# Substitutions in an antibody against a Rhodospirillales carrier domain

The target, from a Rhodospirillales carrier domain-containing protein: MENKKSVIPALIEFFHEELGVESAALAVDRSLFKSGLLQSIDFIMTVAFLEEEFVVSIPSEMREADKMDTIAQIAELIGALKP

The starting antibody Fv: VH: QVQLQESGPGLVAPSQSLSITCTVSGFSLTSYNVNWVRQPPGKGLEWLGMILGDGVTYYNSALKSRLSISKDNSKSQVFLKMNSLHTDDTARYYCAREPLFILDYWGQGTTVTVSS VL: DIVLTQSPASLSASVGETVTITCRASGNIEDLLAWYQQKQGKSPQLLVYYASRLADGVPSRFSGSGSGTQYSLKINSLQPDDFGSYYCQHPSNPSTFGGGTKLEIK

The predicted pose of the binder on its target:
């Protein structure tokens, strides 16, 4: 079944509810992982969340903080992977 | 109960600096981001920049060299400074609260006229 | 940088008509788009967020729709209070507003 949920609202809810990140720490282009706002374990949890929530498989070459370091980058990646 | 109110100088000469204060009530500046937006007479909205709950700032790239945004959390005040004013900077200046990437409450705005 | 192209720039309509205003993004913005109403001489007010969610207190005759790069605001059964300007917005660095649509009484 195709997941038609919007990526960004679901992602910021996940950050808040599961990772404890306040909305006042977020901007669409703010560095998440390279800045230290989120940690390595949070990256792993974020990948797992995205794959389950949107029913996608993130290519191994894209599972890097450099490729998924902002909300904008993540949304673009997931948007391209959704059928 | 959420309110934002801008206070600025009204009239400023070209080449001088602009300082505007946004005073907020009903929320904490550590829990919400604040954006600055301006509107020249008869024209559309132009985003100037923002300050996050933790103090990180972002600016409109075309204006970045002239802009500075700061705040005092304990006084519930956000500050906009703009240097080297031109007559094109004449506008109504707004501050707006941002939860979750939307601008849900706006101040009434303050008009700044840049003229000799 | 995302560019928002709003159309039409101005629109004349009568009370009771239904109008649609469009906002096109230069790239996929994943429904992160808001609509604001600005009445003459007043501050902007949030109408719709995340493309389709109505802000609290906004009448149900307003609706937002769209996805990807194409978004619309629809106003059913226009009321006198609905005349003014409408702006779409996408938050990014820089945050981007559309050029606006002025809705005037015919």
């Amino acid at each position: 079944m195709e997941n038609k949920k919007s990526v960004i609202p679901a992602l910021i809810e996940f950050f808040h509810e599961e990772l404890g990140v306040e909305s006042a720490a977020l901007a669409v282009d703010r560095s998440l992982f390279k800045s230290g706002l989120l940690q390595s374990i949070d990256f792993i949890m974020t990948v797992a969340f995205l794959e389950e929530e949107f029913v996608v498989s993130i290519p191994s070459e894209m599972r890097e903080a450099d490729k998924m370091d902002t909300i904008a980058q993540i949304a673009e990646l997931i948007g391209a992977l959704k059928p | 109960q959420v309110q934002l109110q801008e206070s600025g100088p009204g009239l400023v000469a070209p080449s001088q600096s602009l300082s505007i204060t946004c005073t907020v009530s009903g929320f904490s500046l550590t829990s919400y981001n604040v954006n600055w937006v301006r509107q020249p007479p008869g024209k559309g909205l132009e985003w100037l920049g923002m300050i996050l709950g933790d103090g990180v700032t972002y600016y409109n790239s075309a204006l970045k060299s002239r802009l500075s945004i700061s705040k005092d959390n304990s006084k519930s005040q956000v500050f906009l400074k703009m240097n080297s004013l031109h007559t094109d900077d004449t506008a109504r200046y707004y501050c707006a609260r941002e939860p979750l990437f939307i601008l849900d409450y706006w101040g009434q705005g303050t008009t700044v006229t840049v003229s000799s | 940088d995302i560019v928002l192209t709003q159309s039409p720039a101005s629109l004349s309509a009568s009370v009771g008509e239904t109008v649609t205003i469009t906002c096109r993004a230069s790239g996929n913005i994943e429904d992160l788009l808001a609509w604001y109403q600005q009445k003459q001489g007043k501050s902007p007010q949030l109408l719709v967020y995340y493309a389709s969610r109505l802000a609290d207190g906004v009448p149900s005759r307003f609706s937002g729709s769209g996805s990807g790069t194409q978004y619309s605001l629809k106003i059913n059964s226009l009321q006198p209070d609905d005349f003014g300007s409408y702006y779409c917005q996408h938050p990014s660095n820089p945050s981007t507003f559309g050029g606006g649509t002025k809705l005037e009484i015919k």

The site combined a target helix bearing V7, I8, P9, I12, E13 and H16, the loop from S23 to R30, and nearby S6, I71 and A75. The heavy chain mostly faced the loop, while the light chain met the start of the helix and the loop's far end. Numbering is sequential along each chain.

All structures and outcomes here were computed by prediction, and none was measured in an assay. Each mutant was made from, and compared with, the best design so far, called the parent.

## Heavy-chain L100I and light-chain N93H

Heavy-chain L100, in CDR-H3, packed on target I12 and S23. Light-chain N93, in CDR-L3, lay against target D29 and hydrogen-bonded to it through its own backbone. The L100I/N93H mutant was predicted to engage the target far less strongly than the parent.

I100 kept the leucine's partners, while H93 traded D29 for target A27. The lost bond may have mattered, but so may isoleucine's different branching.

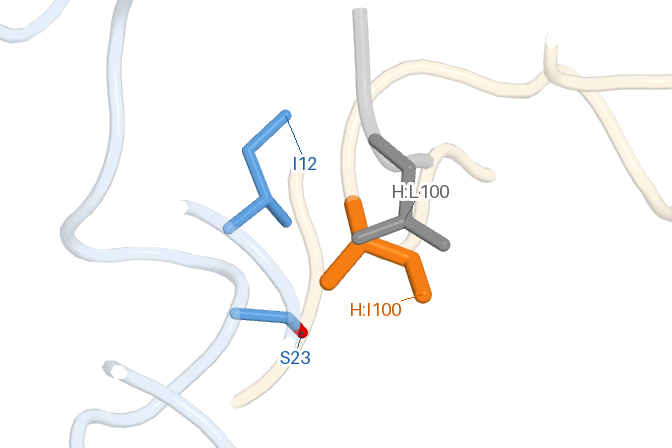
Heavy-chain L100I beside target I12 and S23, with the old side chain gray, the new one orange and target residues blue. Here and below, any dashes link polar atoms that lie close in one sampled model; some don't hold up in repeat predictions, and the text doesn't count them.

## Heavy-chain L52I

L52, in CDR-H2, rested on target A27 and R30. With isoleucine there, predicted affinity was lower.

I52 reached only R30, and a new bond from light-chain E30 to the target V7 backbone did not compensate. Branching closer to the backbone may fit this spot less well, though later parents also lacked the A27 contact.

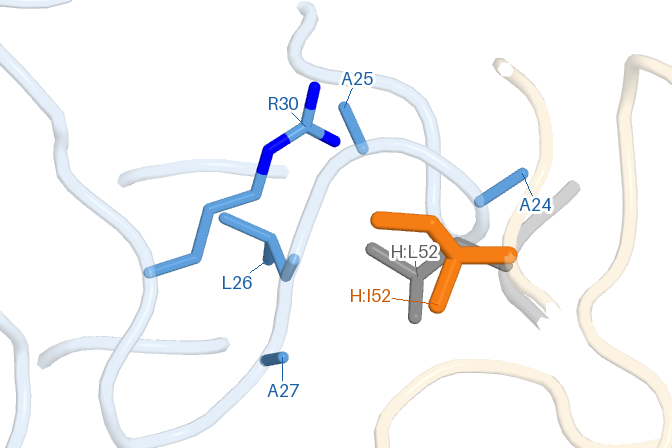
Heavy-chain L52I with the target loop from A24 to A27, and R30.

## Light-chain I29V and N93Q

I29, in CDR-L1, only grazed target I8, and N93 held target D29. Swapping in I29V and N93Q gave a stronger predicted binder, which became the parent.

V29 remained peripheral. Q93 packed on target A27 and hydrogen-bonded to the backbone of V28 and D29. Glutamine's longer reach is a plausible explanation, although neither substitution was tested alone.

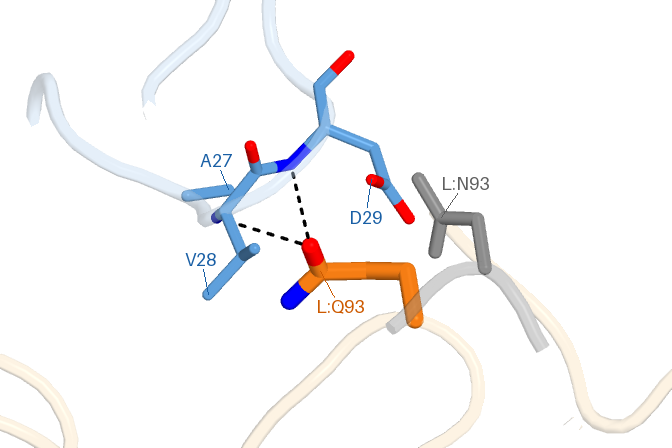
Light-chain N93Q beside target A27, V28 and D29.

## Light-chain S92A

S92, in CDR-L3, sat against target V28. With S92A, the binder likely ranked above the parent, and the alanine was carried forward.

A92 touched the same valine. Removing the hydroxyl probably gave that nonpolar side chain a better-matched neighbor.

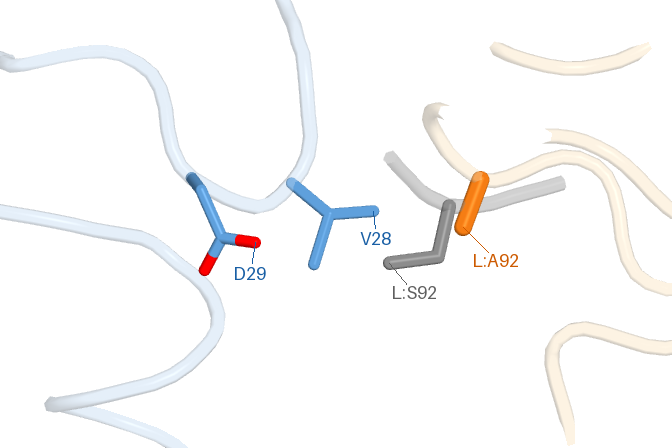
Light-chain S92A next to target V28 and D29.

## Heavy-chain G53R

G53, in CDR-H2, made a backbone-to-backbone hydrogen bond with target A24. When the binder took on G53R, its modelled engagement was severely impaired.

R53 packed along target S23, A24 and A25 and bonded to the S23 backbone, but the A24 bond vanished. Heavy-chain N33 also lost A24, and heavy-chain L100 lost S23. The arginine probably disturbed a close approach between the backbones.

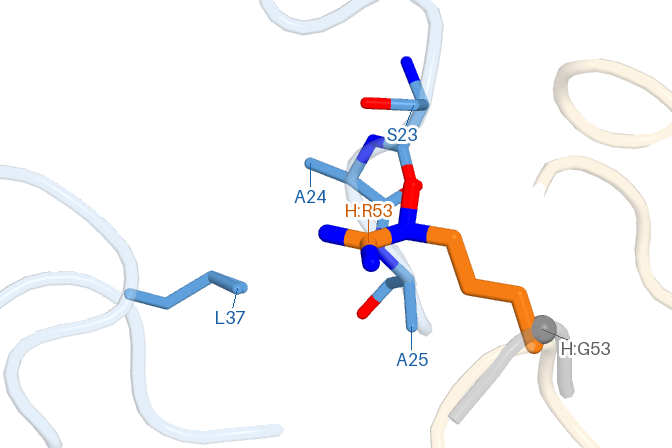
Heavy-chain G53R with target S23, A24, A25 and L37.

## Heavy-chain N33F and L52F

N33, in CDR-H1, packed on target A24, and L52 on target R30. The N33F/L52F mutant was predicted to bind far less strongly than the parent.

Neither phenylalanine could be placed reliably, so contacts offer no explanation. The rings may simply have been too bulky beside the target loop.

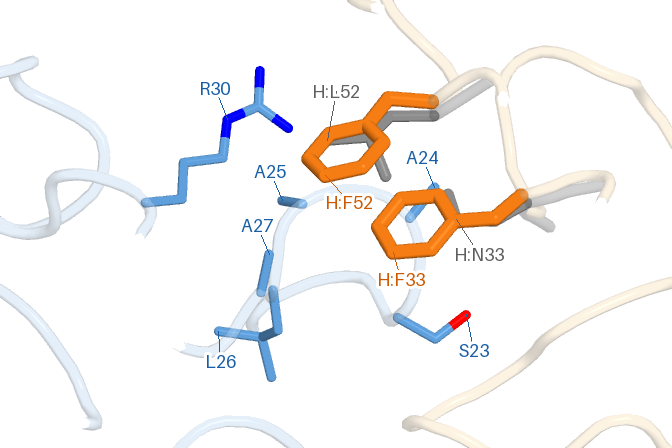
Heavy-chain N33F and L52F with target S23 through A27, and R30.

## Light-chain E30Y and Y50K

E30, in CDR-L1, touched target I8 and A75. Y50, in CDR-L2, covered target P9 and I12. Predicted affinity for the E30Y/Y50K mutant was lower.

Y30 kept both contacts and added a bond from its backbone to target S6. K50 retained only P9, and heavy-chain L100 also left I12. A flexible, charged lysine may cover this nonpolar patch poorly, though the tyrosine could share the blame.

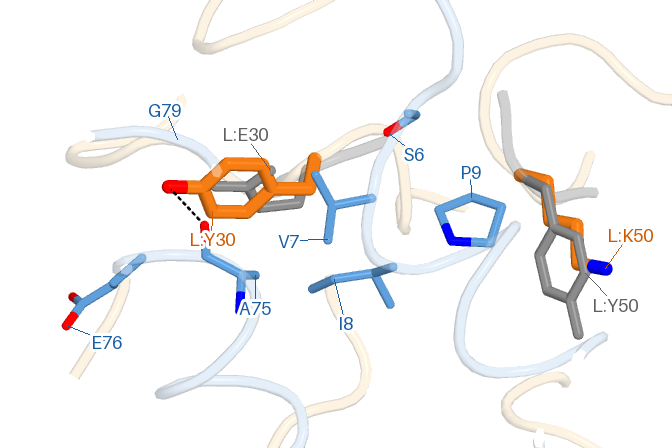
Light-chain E30Y and Y50K near target S6 through P9, A75, E76 and G79.

## Heavy-chain F101I and light-chain E30Q

Heavy-chain F101, in CDR-H3, nestled among target I12, L26, A27, V28 and I71, while light-chain E30 touched target I8 and A75. Swapping in F101I and E30Q left a roughly equal predicted binder, and the parent stayed.

I101 no longer reached L26 or I71. Q30 added a hydrogen bond to the A75 backbone, and heavy-chain N33 gained one to the L26 backbone. Either the smaller hydrophobe sufficed, or gains elsewhere offset its cost.

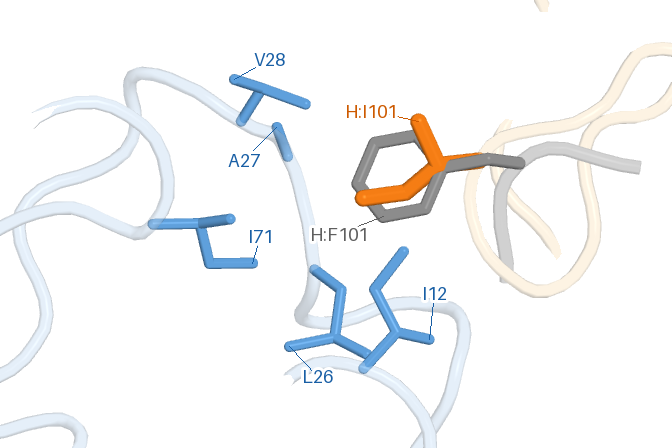
Heavy-chain F101I among target I12, L26, A27, V28 and I71.

## Light-chain A92G

A92 packed its methyl group on target V28. With A92G, the binder likely ranked below the parent.

G92 hardly touched V28 or D29, and new bonds from light-chain Q93 to target D29 did not rescue it. Alanine had now beaten both serine and glycine, suggesting that a small nonpolar group suits this spot.

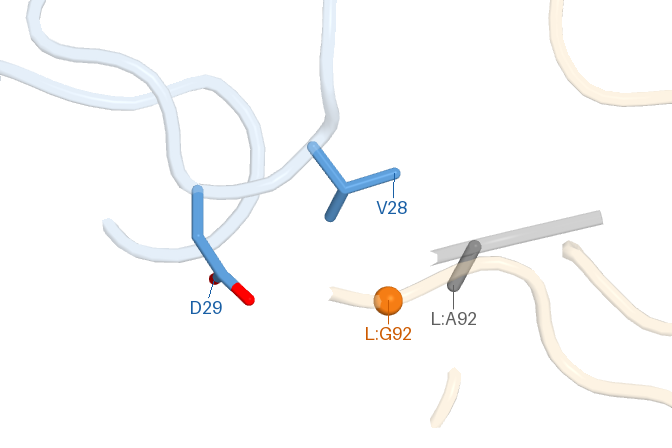
Light-chain A92G beside target V28 and D29.

## Light-chain D31N

D31, in CDR-L1, hydrogen-bonded to target S6 and packed on S6 and P9. With D31N, modelled engagement was preserved, and the parent was retained.

N31 made the same contacts. A serine hydroxyl can bond to either an amide or a carboxylate, so the charge was probably dispensable.

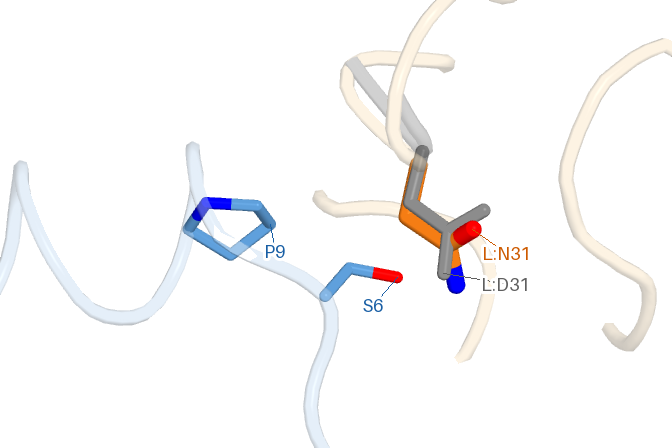
Light-chain D31N with target S6 and P9.

## Heavy-chain N33I and light-chain Y50H

Heavy-chain N33 rested on target A24, and light-chain Y50 on target P9 and I12. The N33I/Y50H mutant was predicted to engage the target less strongly than the parent.

I33 still touched A24, but H50, like lysine earlier, kept P9 and lost I12. The salt bridge from light-chain R53 to target E13 also disappeared. Poorer coverage of the helix could explain the drop, though neither substitution was isolated.

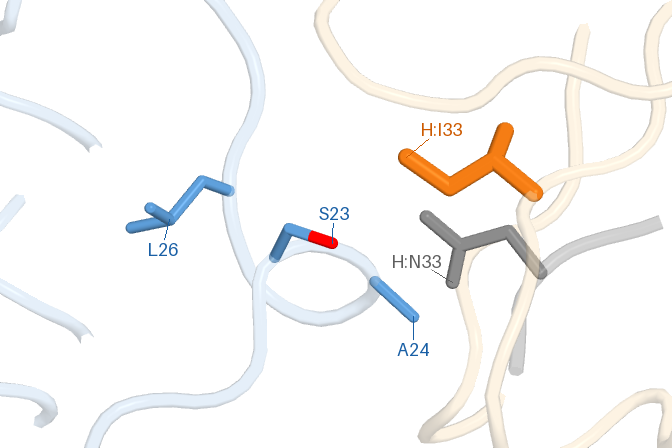
Heavy-chain N33I beside target S23, A24 and L26.

## Light-chain R53K

R53, in CDR-L2, formed a salt bridge with target E13. Predicted affinity with R53K was similar, so the parent stood.

K53 kept the bridge, suggesting that either long, positive side chain could serve.

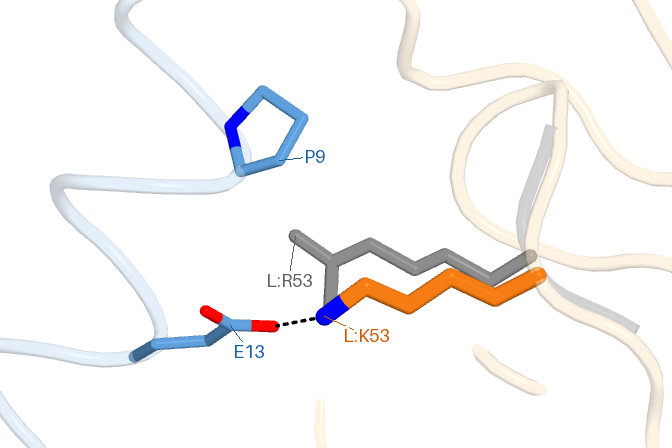
Light-chain R53K near target P9 and E13.

## Light-chain Y50F

Y50 lay over target P9 and I12. Swapping in Y50F gave about as good a predicted binder, and the parent was unchanged.

F50 kept both contacts and also touched target E13, while heavy-chain F101 lost target I71. The hydroxyl appeared unnecessary. The six-membered ring, which reached I12 where lysine and histidine had not, probably mattered more.

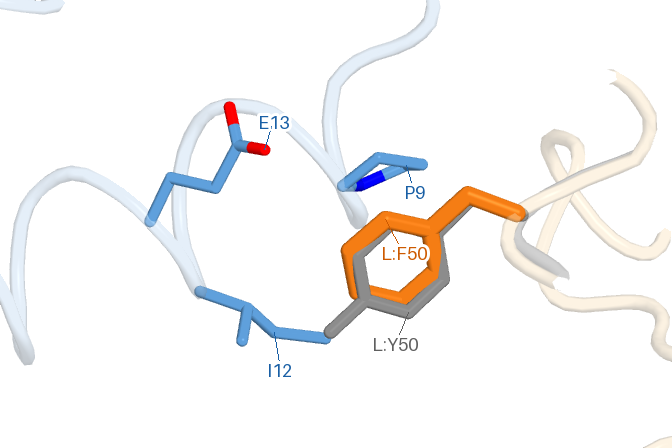
Light-chain Y50F against target P9, I12 and E13.

## Heavy-chain G53S

The parent's G53 was bonded, backbone to backbone, to target A24. With G53S, the binder likely ranked below the parent.

S53 only brushed A24 and A25. The bond was gone, as was one from the heavy-chain S31 backbone to target S23. Even a small side chain seemed to disrupt the fit.

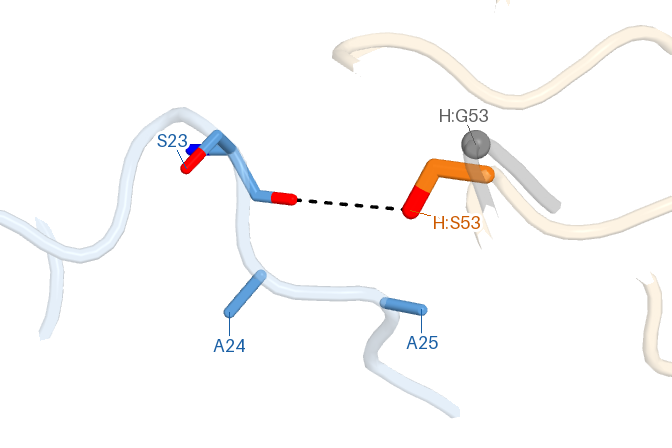
Heavy-chain G53S beside target S23, A24 and A25.

## Heavy-chain G53V and Y58G

G53 held its bond to target A24, while Y58, also in CDR-H2, packed on target A27. With G53V and Y58G, modelled engagement was badly impaired.

V53 touched A24 without the bond, and G58 made no lasting contact. Heavy-chain S31 and light-chain Q93 also lost bonds to the target loop. This fitted the other substitutions at 53, although removing the tyrosine ring may have contributed.

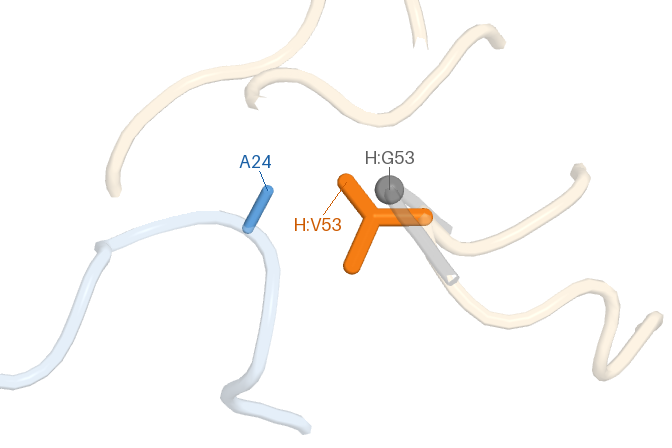
Heavy-chain G53V next to target A24.

## Heavy-chain F101W

F101 occupied the pocket formed by target I12, L26, A27, V28 and I71. The F101W mutant was predicted to bind less strongly than the parent.

W101 kept those partners, added target I8 and bonded to the L26 backbone. However, heavy-chain L100 lost target I12, and heavy-chain S31 lost its bond to target S23. The larger ring may have won its contacts by displacing other parts of the interface.

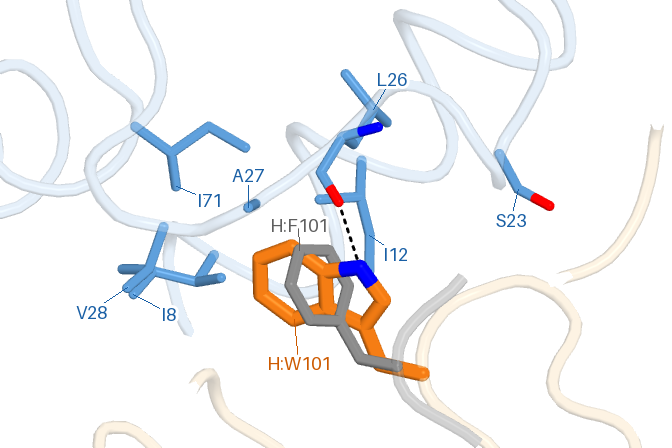
Heavy-chain F101W among target I8, I12, S23, L26, A27, V28 and I71.

## Light-chain E30D

E30 lay against target I8 and A75. Predicted affinity with E30D was higher, and this mutant became the parent.

D30 left A75, packed on target S6, V7 and I8, and hydrogen-bonded to the backbone of V7 and I8. Backbone NH groups in a helix's first turn lack partners within the helix, and the shorter aspartate probably placed its carboxylate well to cap them.

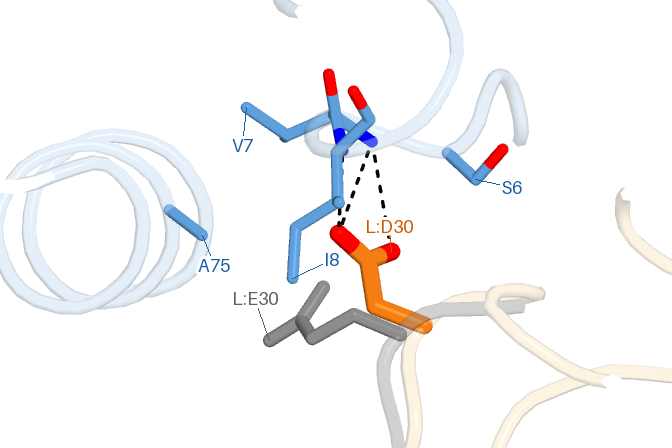
Light-chain E30D with target S6, V7, I8 and A75.

## The final design

The best design overall carried light-chain I29V, E30D, S92A and N93Q, with the heavy chain unchanged. It was predicted to bind far better than the starting antibody, with a confidently modelled interface.

Its sequence: VH: QVQLQESGPGLVAPSQSLSITCTVSGFSLTSYNVNWVRQPPGKGLEWLGMILGDGVTYYNSALKSRLSISKDNSKSQVFLKMNSLHTDDTARYYCAREPLFILDYWGQGTTVTVSS VL: DIVLTQSPASLSASVGETVTITCRASGNVDDLLAWYQQKQGKSPQLLVYYASRLADGVPSRFSGSGSGTQYSLKINSLQPDDFGSYYCQHPAQPSTFGGGTKLEIK

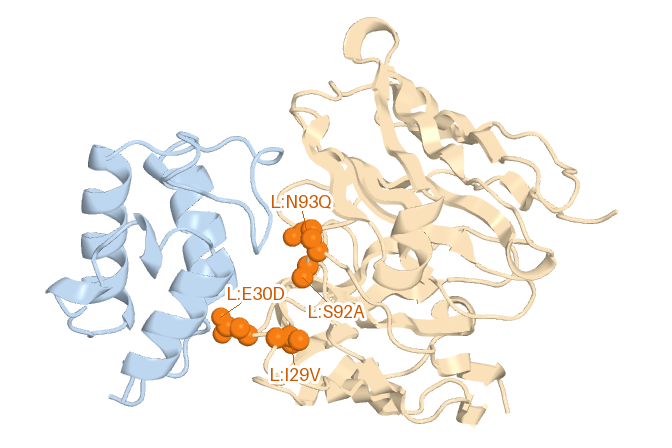
The final complex, with the target pale blue, the binder pale orange and side chains that differ from the start as orange spheres.

## What this target wants

Along the target loop, the predictions favored a close fit: glycine at heavy-chain 53 for the backbone bond to A24, and leucine at heavy-chain 52 against R30. Heavy-chain D54 also formed a salt bridge with R30, though it was never varied. At the loop's other end, they favored alanine at light-chain 92 against V28 and, less certainly, glutamine at light-chain 93 to reach the target backbone.

Between loop and helix, heavy-chain L100 and F101 supplied the hydrophobic packing around target I12. Isoleucine at 101 was tolerated alongside another substitution.

On the helix, the predictions favored aspartate at light-chain 30 for the backbone of V7 and I8, aspartate or asparagine at light-chain 31 for S6, tyrosine or phenylalanine at light-chain 50 over P9 and I12, and arginine or lysine at light-chain 53 opposite E13.

They argued against a side chain at heavy-chain 53, tryptophan at heavy-chain 101, glycine at light-chain 92, and paired aromatic rings at heavy-chain 33 and 52. Added contacts were a poor guide when they came at the expense of the existing fit.